Target, a PTS EIIA type-2 domain-containing protein from Lacticaseibacillus (possibly a single domain of it): MLATYTNLNAISTNQDYSTASTALHAAGTLLERGGFSNPAYTDAILDNYQHNGAYFVIAPGIALPHARPIGVLKSGISILTLKTPLDFGNTANGPADLIVALAATGNNDHLALLSQLVTTLSDRWRYQQLVAAESAAALYQLLE

Starting nanobody: EVQLVESGGGLVQAGGSLRLSCVASGIKELSPIMAWYRQPPGNERDWVATIIDEVTLYADSVKGRFTVSRDNAKNTLYLQMNSLEPEDTATYYCWDNRRQIWGQGTLVTVSS

Co-folded model of the target and the binder:
């Protein structure tokens, strides 16, 4: 269950950001607040964006920011939803309003977490429920 | 120079199957995140499927009928299309998400 990989401190709903970097910083900070990482991982996510662009926009509406696990304390995710979809520069997938930053301590945890996340998000109705959630508590209940 | 070349398109009857290939040249390995898109005649290009390493994600319209896979040794991405419907008629494109490059496309026509 994805609920075991996150907590209320790592979830923020219905936010607005003017730039991709501020949204990514917010997603990384949520991982820190959730106890999954320290600020070095947030920096690594931003550096990865600066050097590699919008590789993390994986489907319409969905961004999975991640980096090499510098500063990852335990495996988990942050979840950030936006009122207005934000353009990260992925020309194929367009803007995203569901941003799930991924932190993993090892390859086995990385694959397990990614598999559960993709299974949940492969249902476009579940994606729609997540972006429509009115609060962190409501969103967390959808992951249970 | 990095190039993506799709093949395997053609004319098929509804209910039939096709397997598309996308071969990448000019690189040593496929990007971890690769995808398939399609553009129906007179319409916008639509997302079909994404593969992240070995994990797959599908658009609702193709889930259960299409399977994306990869062979890293051959730098090749595949799309297995089963139970084809006339609505699947489109030019299918391979997409390298990290490099932000498209293939040339391969036409799939599904007749009723």
């Amino acid at each position: 269950m994805l609920a075991t990989y996150t907590n209320l401190n790592a979830i923020s709903t219905n936010q607005d950001y003017s730039t991709a970097s501020t949204a990514l910083h917010a997603a990384g900070t949520l991982l820190e607040r959730g106890g999954f990482s320290n600020p070095a991982y947030t920096d690594a996510i931003l550096d990865n964006y600066q050097h590699n662009g919008a590789y993390f926009v994986i489907a319409p509406g969905i961004a999975l920011p991640h980096a090499r696990p510098i500063g990852v304390l335990k495996s988990g995710i942050s979840i950030l939803t936006l009122k207005t979809p934000l353009d990260f520069g992925n020309t194929a997938n367009g803007p995203a309003d569901l941003i799930v930053a991924l932190a993993a301590t090892g390859n086995n945890d990385h694959l397990a977490l990614l598999s559960q996340l993709v299974t949940t998000l492969s249902d476009r109705w579940r994606y729609q429920q997540l972006v429509a959630a009115e609060s962190a508590a409501a969103l967390y209940q959808l992951l249970e | 120079e990095v190039q993506l070349v799709e093949s395997g398109g053609g004319l098929v009857q509804a209910g039939g199957s096709l397997r598309l290939s996308c071969v990448a040249s000019g690189i040593k390995e496929l990007s971890p995140i690769m995808a398939w898109y399609r553009q129906p005649p007179g319409n916008e290009r639509d997302w079909v499927a994404t593969i992240i390493d070995e994990v797959t994600l599908y658009a609702d319209s193709v889930k259960g009928r299409f399977t994306v896979s990869r062979d890293n040794a051959k730098n090749t991405l595949y799309l297995q299309m089963n139970s084809l419907e006339p609505e699947d008629t489109a030019t299918y494109y391979c997409w390298d998400n990290r490099r932000q490059i498209w293939g040339q496309g391969t036409l799939v026509t599904v007749s009723s």

The site had three parts: a helical face running from target L111 to S122, a loop from A54 to P60, and another loop from G89 to N93. The nanobody's CDR2 lay against the helix and the first loop, CDR3 reached both loops, and framework residues supported the edges. Residues are numbered sequentially along each chain rather than by an antibody scheme. All structures and outcomes here were computed, not measured, and real binding may differ.

## Trial 1: CDR3

Q100->T weakened predicted binding relative to the starting design, the first incumbent. The glutamine had hydrogen-bonded to target T91, including its backbone, whereas threonine made no lasting contact, probably because it was too short. Binder V55 also lost its packing against target S115.

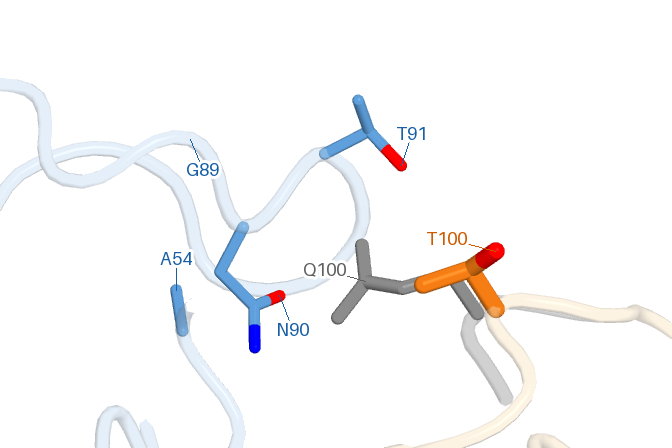
Q100->T beside target A54, G89, N90 and T91, with the old side chain in gray, the new one in orange and target residues in blue. Dashes in these pictures mark polar contacts in a single prediction; a bond that most other predictions lack is treated as absent in the text.

## Trial 2: CDR2

D53->E came out ahead in the prediction and became the incumbent. Aspartate had made no stable contact, but glutamate hydrogen-bonded to target H110. The extra methylene apparently brought the same charged group within reach.

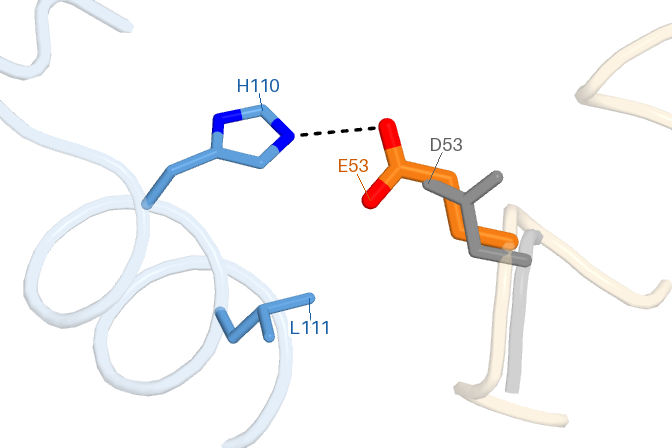
D53->E near target H110 and L111.

## Trial 3: CDR2 and CDR3

With T56->F + R98->G, predicted binding was weaker. Binder position 56 only grazed target V118 with either side chain. Arginine had packed against and hydrogen-bonded to target N52, while glycine merely brushed N52 and Y55. Lost packing or a more flexible CDR3 could be responsible, but so could the phenylalanine.

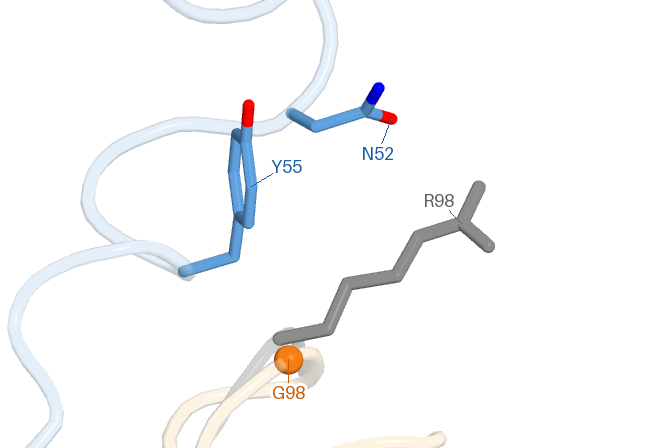
R98->G with target N52 and Y55.

## Trial 4: CDR2

L57->T + Y58->K fell far behind in the prediction. Leucine had rested on target V118 and S122, and the smaller, more polar threonine kept only V118. Binder position 58 skimmed target S122 before and after, and binder K63 lost its hydrogen bond to that serine's backbone. The hold on this end of the helix seemed to loosen, though neither substitution could be singled out.

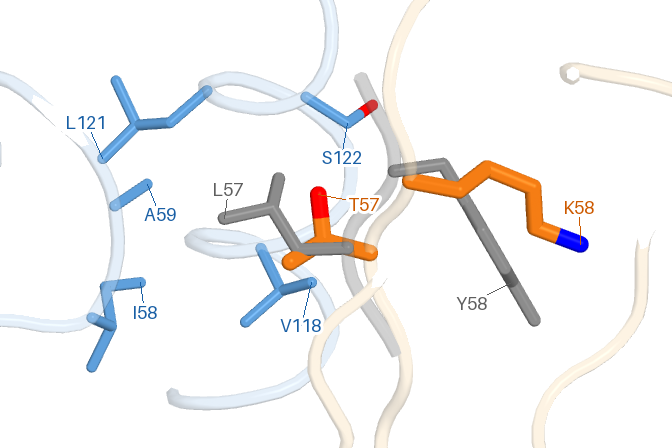
L57->T + Y58->K beside target I58, A59, V118, L121 and S122.

## Trial 5: CDR1

I33->T left predicted binding about the same, so the incumbent stayed. Isoleucine had packed against target Y55, and threonine only lightly touched target Y55 and I58. That hydrophobic contact apparently contributed little.

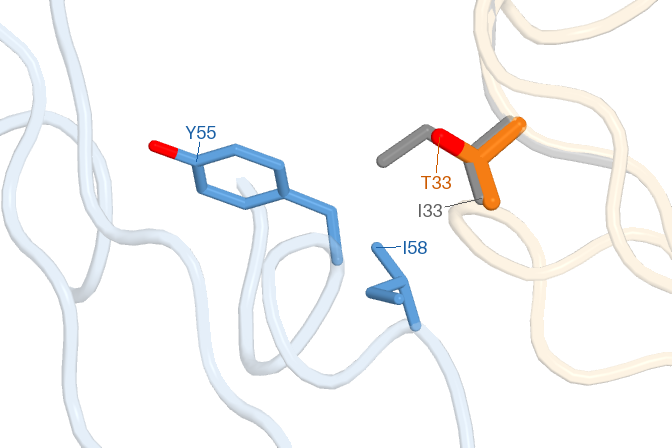
I33->T near target Y55 and I58.

## Trial 6: CDR2 and CDR3

V55->I + W95->I drew roughly level in the prediction and was not kept. Isoleucine at binder position 55 covered target L114, S115 and V118, as valine had. Removing the tryptophan gave up most of its contact with target A92, but new hydrogen bonds joined binder Y37, N97 and Q100 to the target's A92 backbone, N93 and N90, respectively. Gains and losses along this loop may have cancelled.

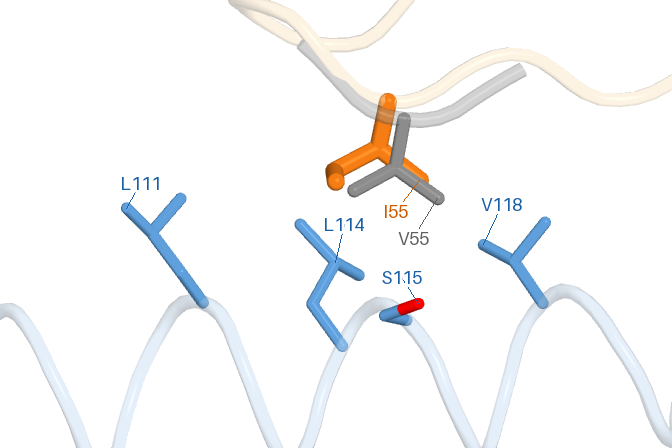
V55->I against target L111, L114, S115 and V118.

## Trial 7: CDR1

L30->A made predicted binding much weaker. Neither residue had a persistent contact with the target, so the interface did not explain the result. Leucine may have supported the shape of CDR1.

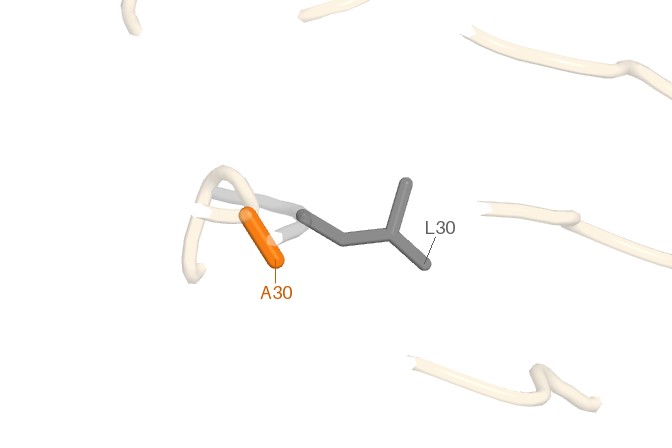
L30->A, with no target residue close enough to be drawn.

## Trial 8: CDR2

L57->Q came out far behind, and the prediction no longer placed the nanobody with confidence. Leucine's contacts with target V118 and S122 therefore had no reliable counterpart. A polar amide is costly to bury without hydrogen-bond partners, which may make it a poor match for this largely greasy surface.

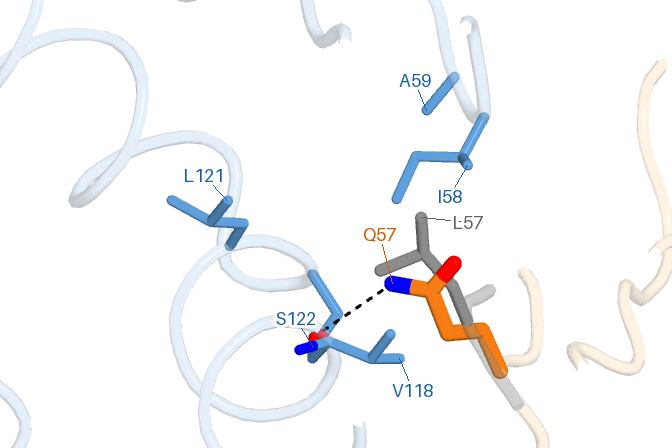
L57->Q with target I58, A59, V118, L121 and S122.

## Trial 9: CDR2

After T56->R, predicted binding was much weaker. Both side chains made only glancing contact with target V118, leaving the drop unexplained. Threonine's branched shape may have helped hold CDR2 in place.

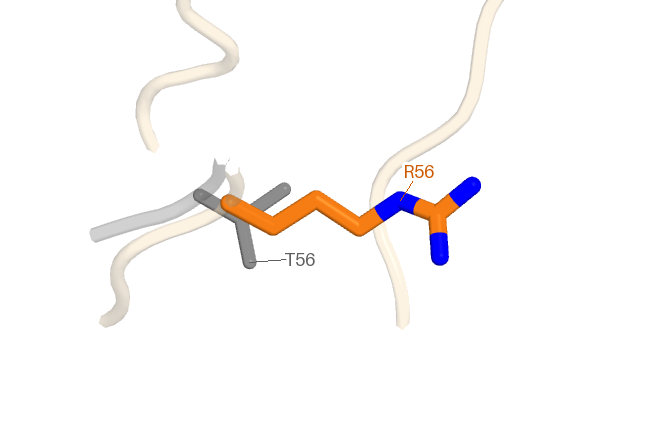
T56->R, with no target residue near enough to appear.

## Trial 10: CDR1

I33->V finished behind in the prediction. Packing shifted from target Y55 to target I58. Since the similarly sized threonine had also given up packing on Y55 without a penalty, neither size nor that loss accounted for the result.

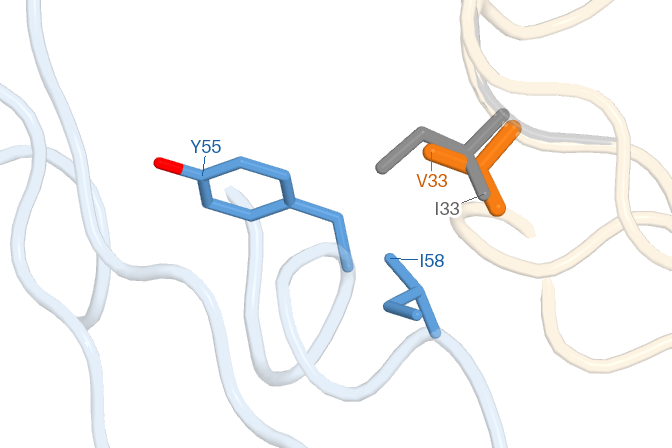
I33->V beside target Y55 and I58.

## Trial 11: CDR3

R98->L strengthened predicted binding and joined E53 in a new incumbent. Leucine kept arginine's packing against target N52 but gave up the hydrogen bond. That bond was evidently dispensable, and a compact nonpolar side chain may have settled there more easily than a long charged one.

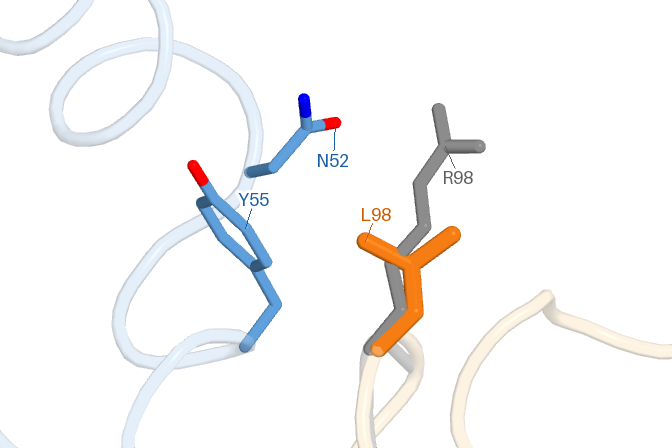
R98->L near target N52 and Y55.

## Trial 12: CDR2

T50->V + V55->M put the design far behind in the prediction. Threonine had packed against target I58 and hydrogen-bonded to its backbone. Valine, similar in shape but lacking the hydroxyl, scarcely reached it, and binder I33 lost contact with I58 too. Methionine added target L114 to the S115 and V118 contacts, and binder Y37 gained a hydrogen bond to the target's A92 backbone. The missing hydroxyl was a plausible cause, but it was not tested alone.

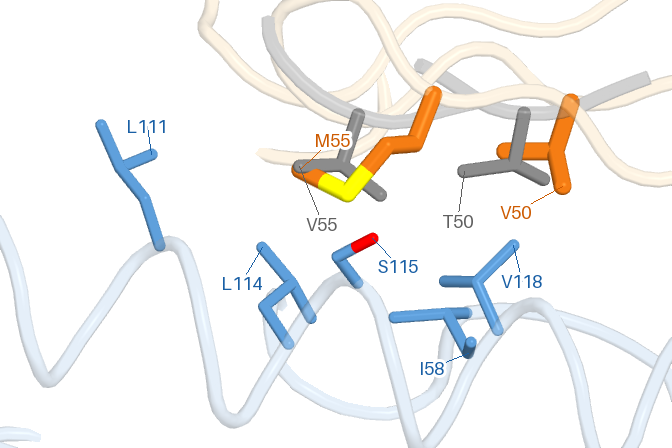
T50->V + V55->M with target I58, L111, L114, S115 and V118.

## Trial 13: CDR2

L57->W greatly weakened predicted binding. Where leucine had touched target V118 and S122, tryptophan spread over target I58, A59, I62, V118 and L121, and binder Q100 gained packing on target N90. However, binder I33 and D60 lost their packing against target I58 and R124, respectively, and binder K63 lost its bond to the target's S122 backbone. The large ring probably made room for itself at the expense of the surrounding fit.

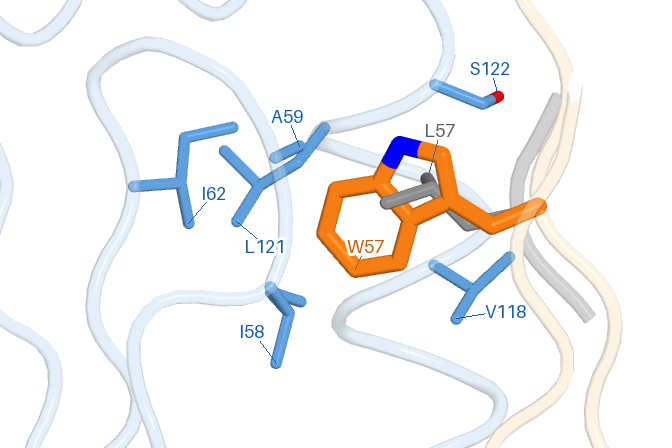
L57->W among target I58, A59, I62, V118, L121 and S122.

## Trial 14: CDR2 and CDR3

For V55->I + Q100->T, predicted binding was much weaker. Isoleucine added target L114 to valine's contacts with S115 and V118, while threonine again forfeited the hydrogen bonds to target T91. This agreed with trial 1, although the larger drop could not be assigned to position 100 alone.

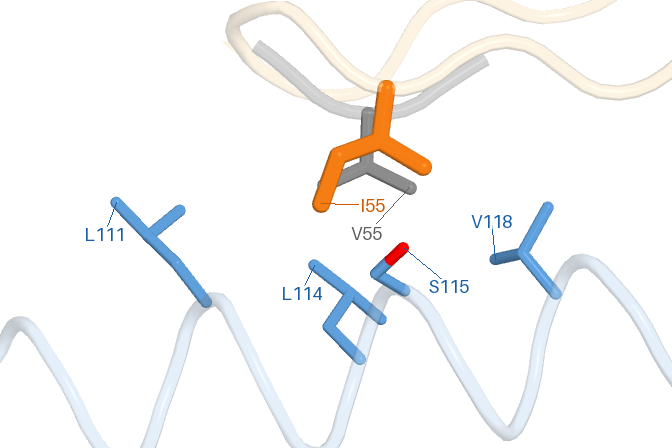
V55->I beside target L111, L114, S115 and V118.

## Trial 15: CDR1 and CDR2

I33->T + V55->F came out far ahead in the prediction, and both substitutions entered the incumbent. Phenylalanine extended valine's footprint on target S115 and V118 to include L111 and L114, while threonine kept target I58 and released Y55. Binder Y37 gained hydrogen bonds to the backbone of target A92 and N93, binder N97 gained one to N93, and binder L57 lost contact with target S122.

Because I33->T alone had been neutral in an earlier incumbent, the aromatic ring covering the helix's leucines was the likelier source of the gain, though the two may have cooperated.

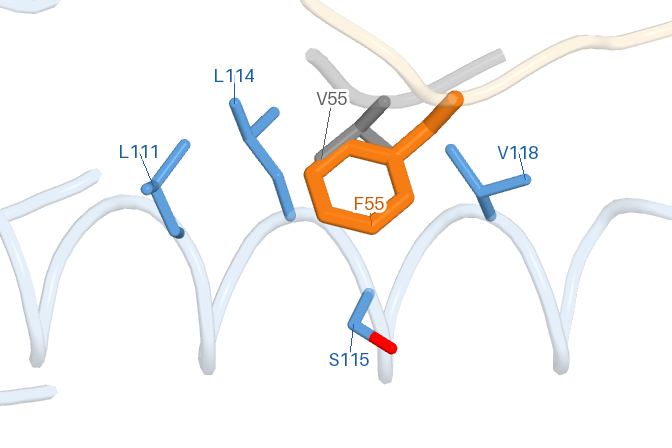
V55->F against target L111, L114, S115 and V118.

## Trial 16: CDR2

I52->M + L57->R landed far behind in the prediction, which found no dependable arrangement of the complex. Isoleucine had packed against target I58 and L114, and leucine against target V118 and L121. Introducing a charge among these nonpolar residues was probably unfavorable, but the flexible methionine may also have contributed.

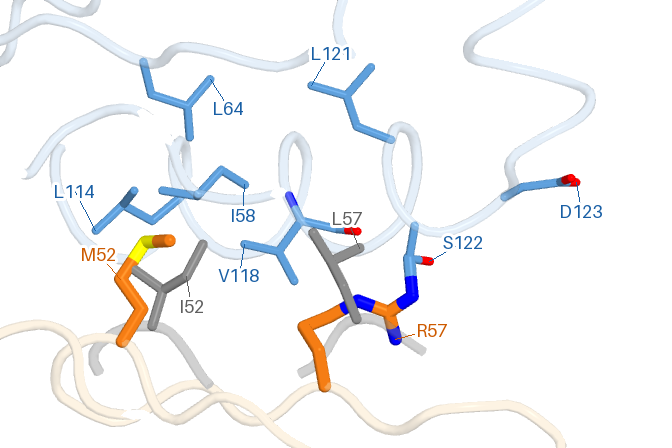
I52->M + L57->R with target I58, L64, L114, V118, L121, S122 and D123.

## Trial 17: CDR2

I52->V + L57->F gave weaker predicted binding. Valine retained target I58 and L114, and phenylalanine added target I58 to leucine's V118 and L121. With no partner lost at either position, the cause was unclear. Valine may have filled its space less well, or the ring may have crowded its neighbors.

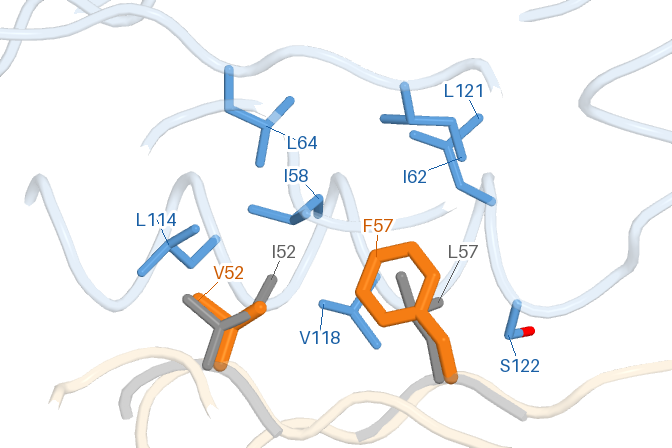
I52->V + L57->F among target I58, I62, L64, L114, V118, L121 and S122.

## Trial 18: CDR2

I52->W came out behind in the prediction. Tryptophan kept target I58 and L114 and also reached target L64, L102 and V118. Meanwhile, binder E53 lost its packing against target L111, and binder L57 against V118. As in trial 13, extra bulk seemed to displace useful contacts.

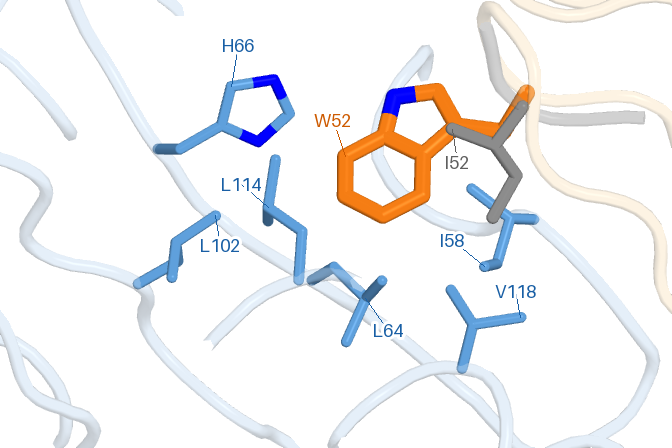
I52->W among target I58, L64, H66, L102, L114 and V118.

## The final design

The best design overall was the incumbent from trial 15, carrying I33->T + D53->E + V55->F + R98->L. Its predicted binding was much stronger than that of the starting nanobody, and its interface was modelled with confidence.

Final nanobody: EVQLVESGGGLVQAGGSLRLSCVASGIKELSPTMAWYRQPPGNERDWVATIIEEFTLYADSVKGRFTVSRDNAKNTLYLQMNSLEPEDTATYYCWDNLRQIWGQGTLVTVSS

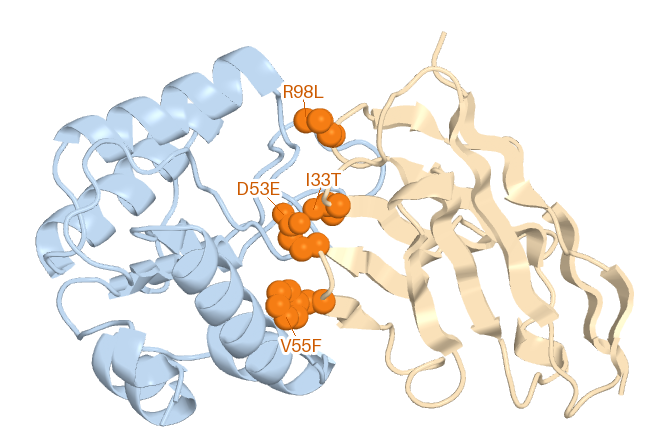
The whole final complex, with the target in pale blue, the binder in pale orange and the side chains that differ from the start as orange spheres.

## What the target wants

Along the target helix, the predictions favored hydrophobic side chains of the right size. The best design had phenylalanine at binder position 55, covering target L111, L114, S115 and V118, with medium-sized aliphatic residues nearby: binder I52 against target I58 and L114, and binder L57 against target V118 and L121. Glutamate was preferred to aspartate at binder position 53, although in the final model it packed against target L111 rather than bonding to H110.

At the target loops, the favored design relied on well-placed hydrogen bonds. Binder T50 bonded to the backbone of target I58, binder Q100 to that of T91, and binder N97 to that of Y55 and V57 as well as to N90 and N93. Leucine suited binder position 98, against target N52 and Y55, and threonine was acceptable at 33. In the binder's framework, Y37 and W102 met target A92, W47 covered target A59 and P60, and D60 and K63 held the end of the helix, but none was varied.

The predictions argued against tryptophan at binder positions 52 and 57, polar or charged residues at 57, and shortening Q100 to threonine. They also favored keeping binder L30 and T56, despite their having little or no contact with the target. Touching more of the target was not enough in itself, and the unfavorable bulky substitutions tended to cost their neighbors contacts.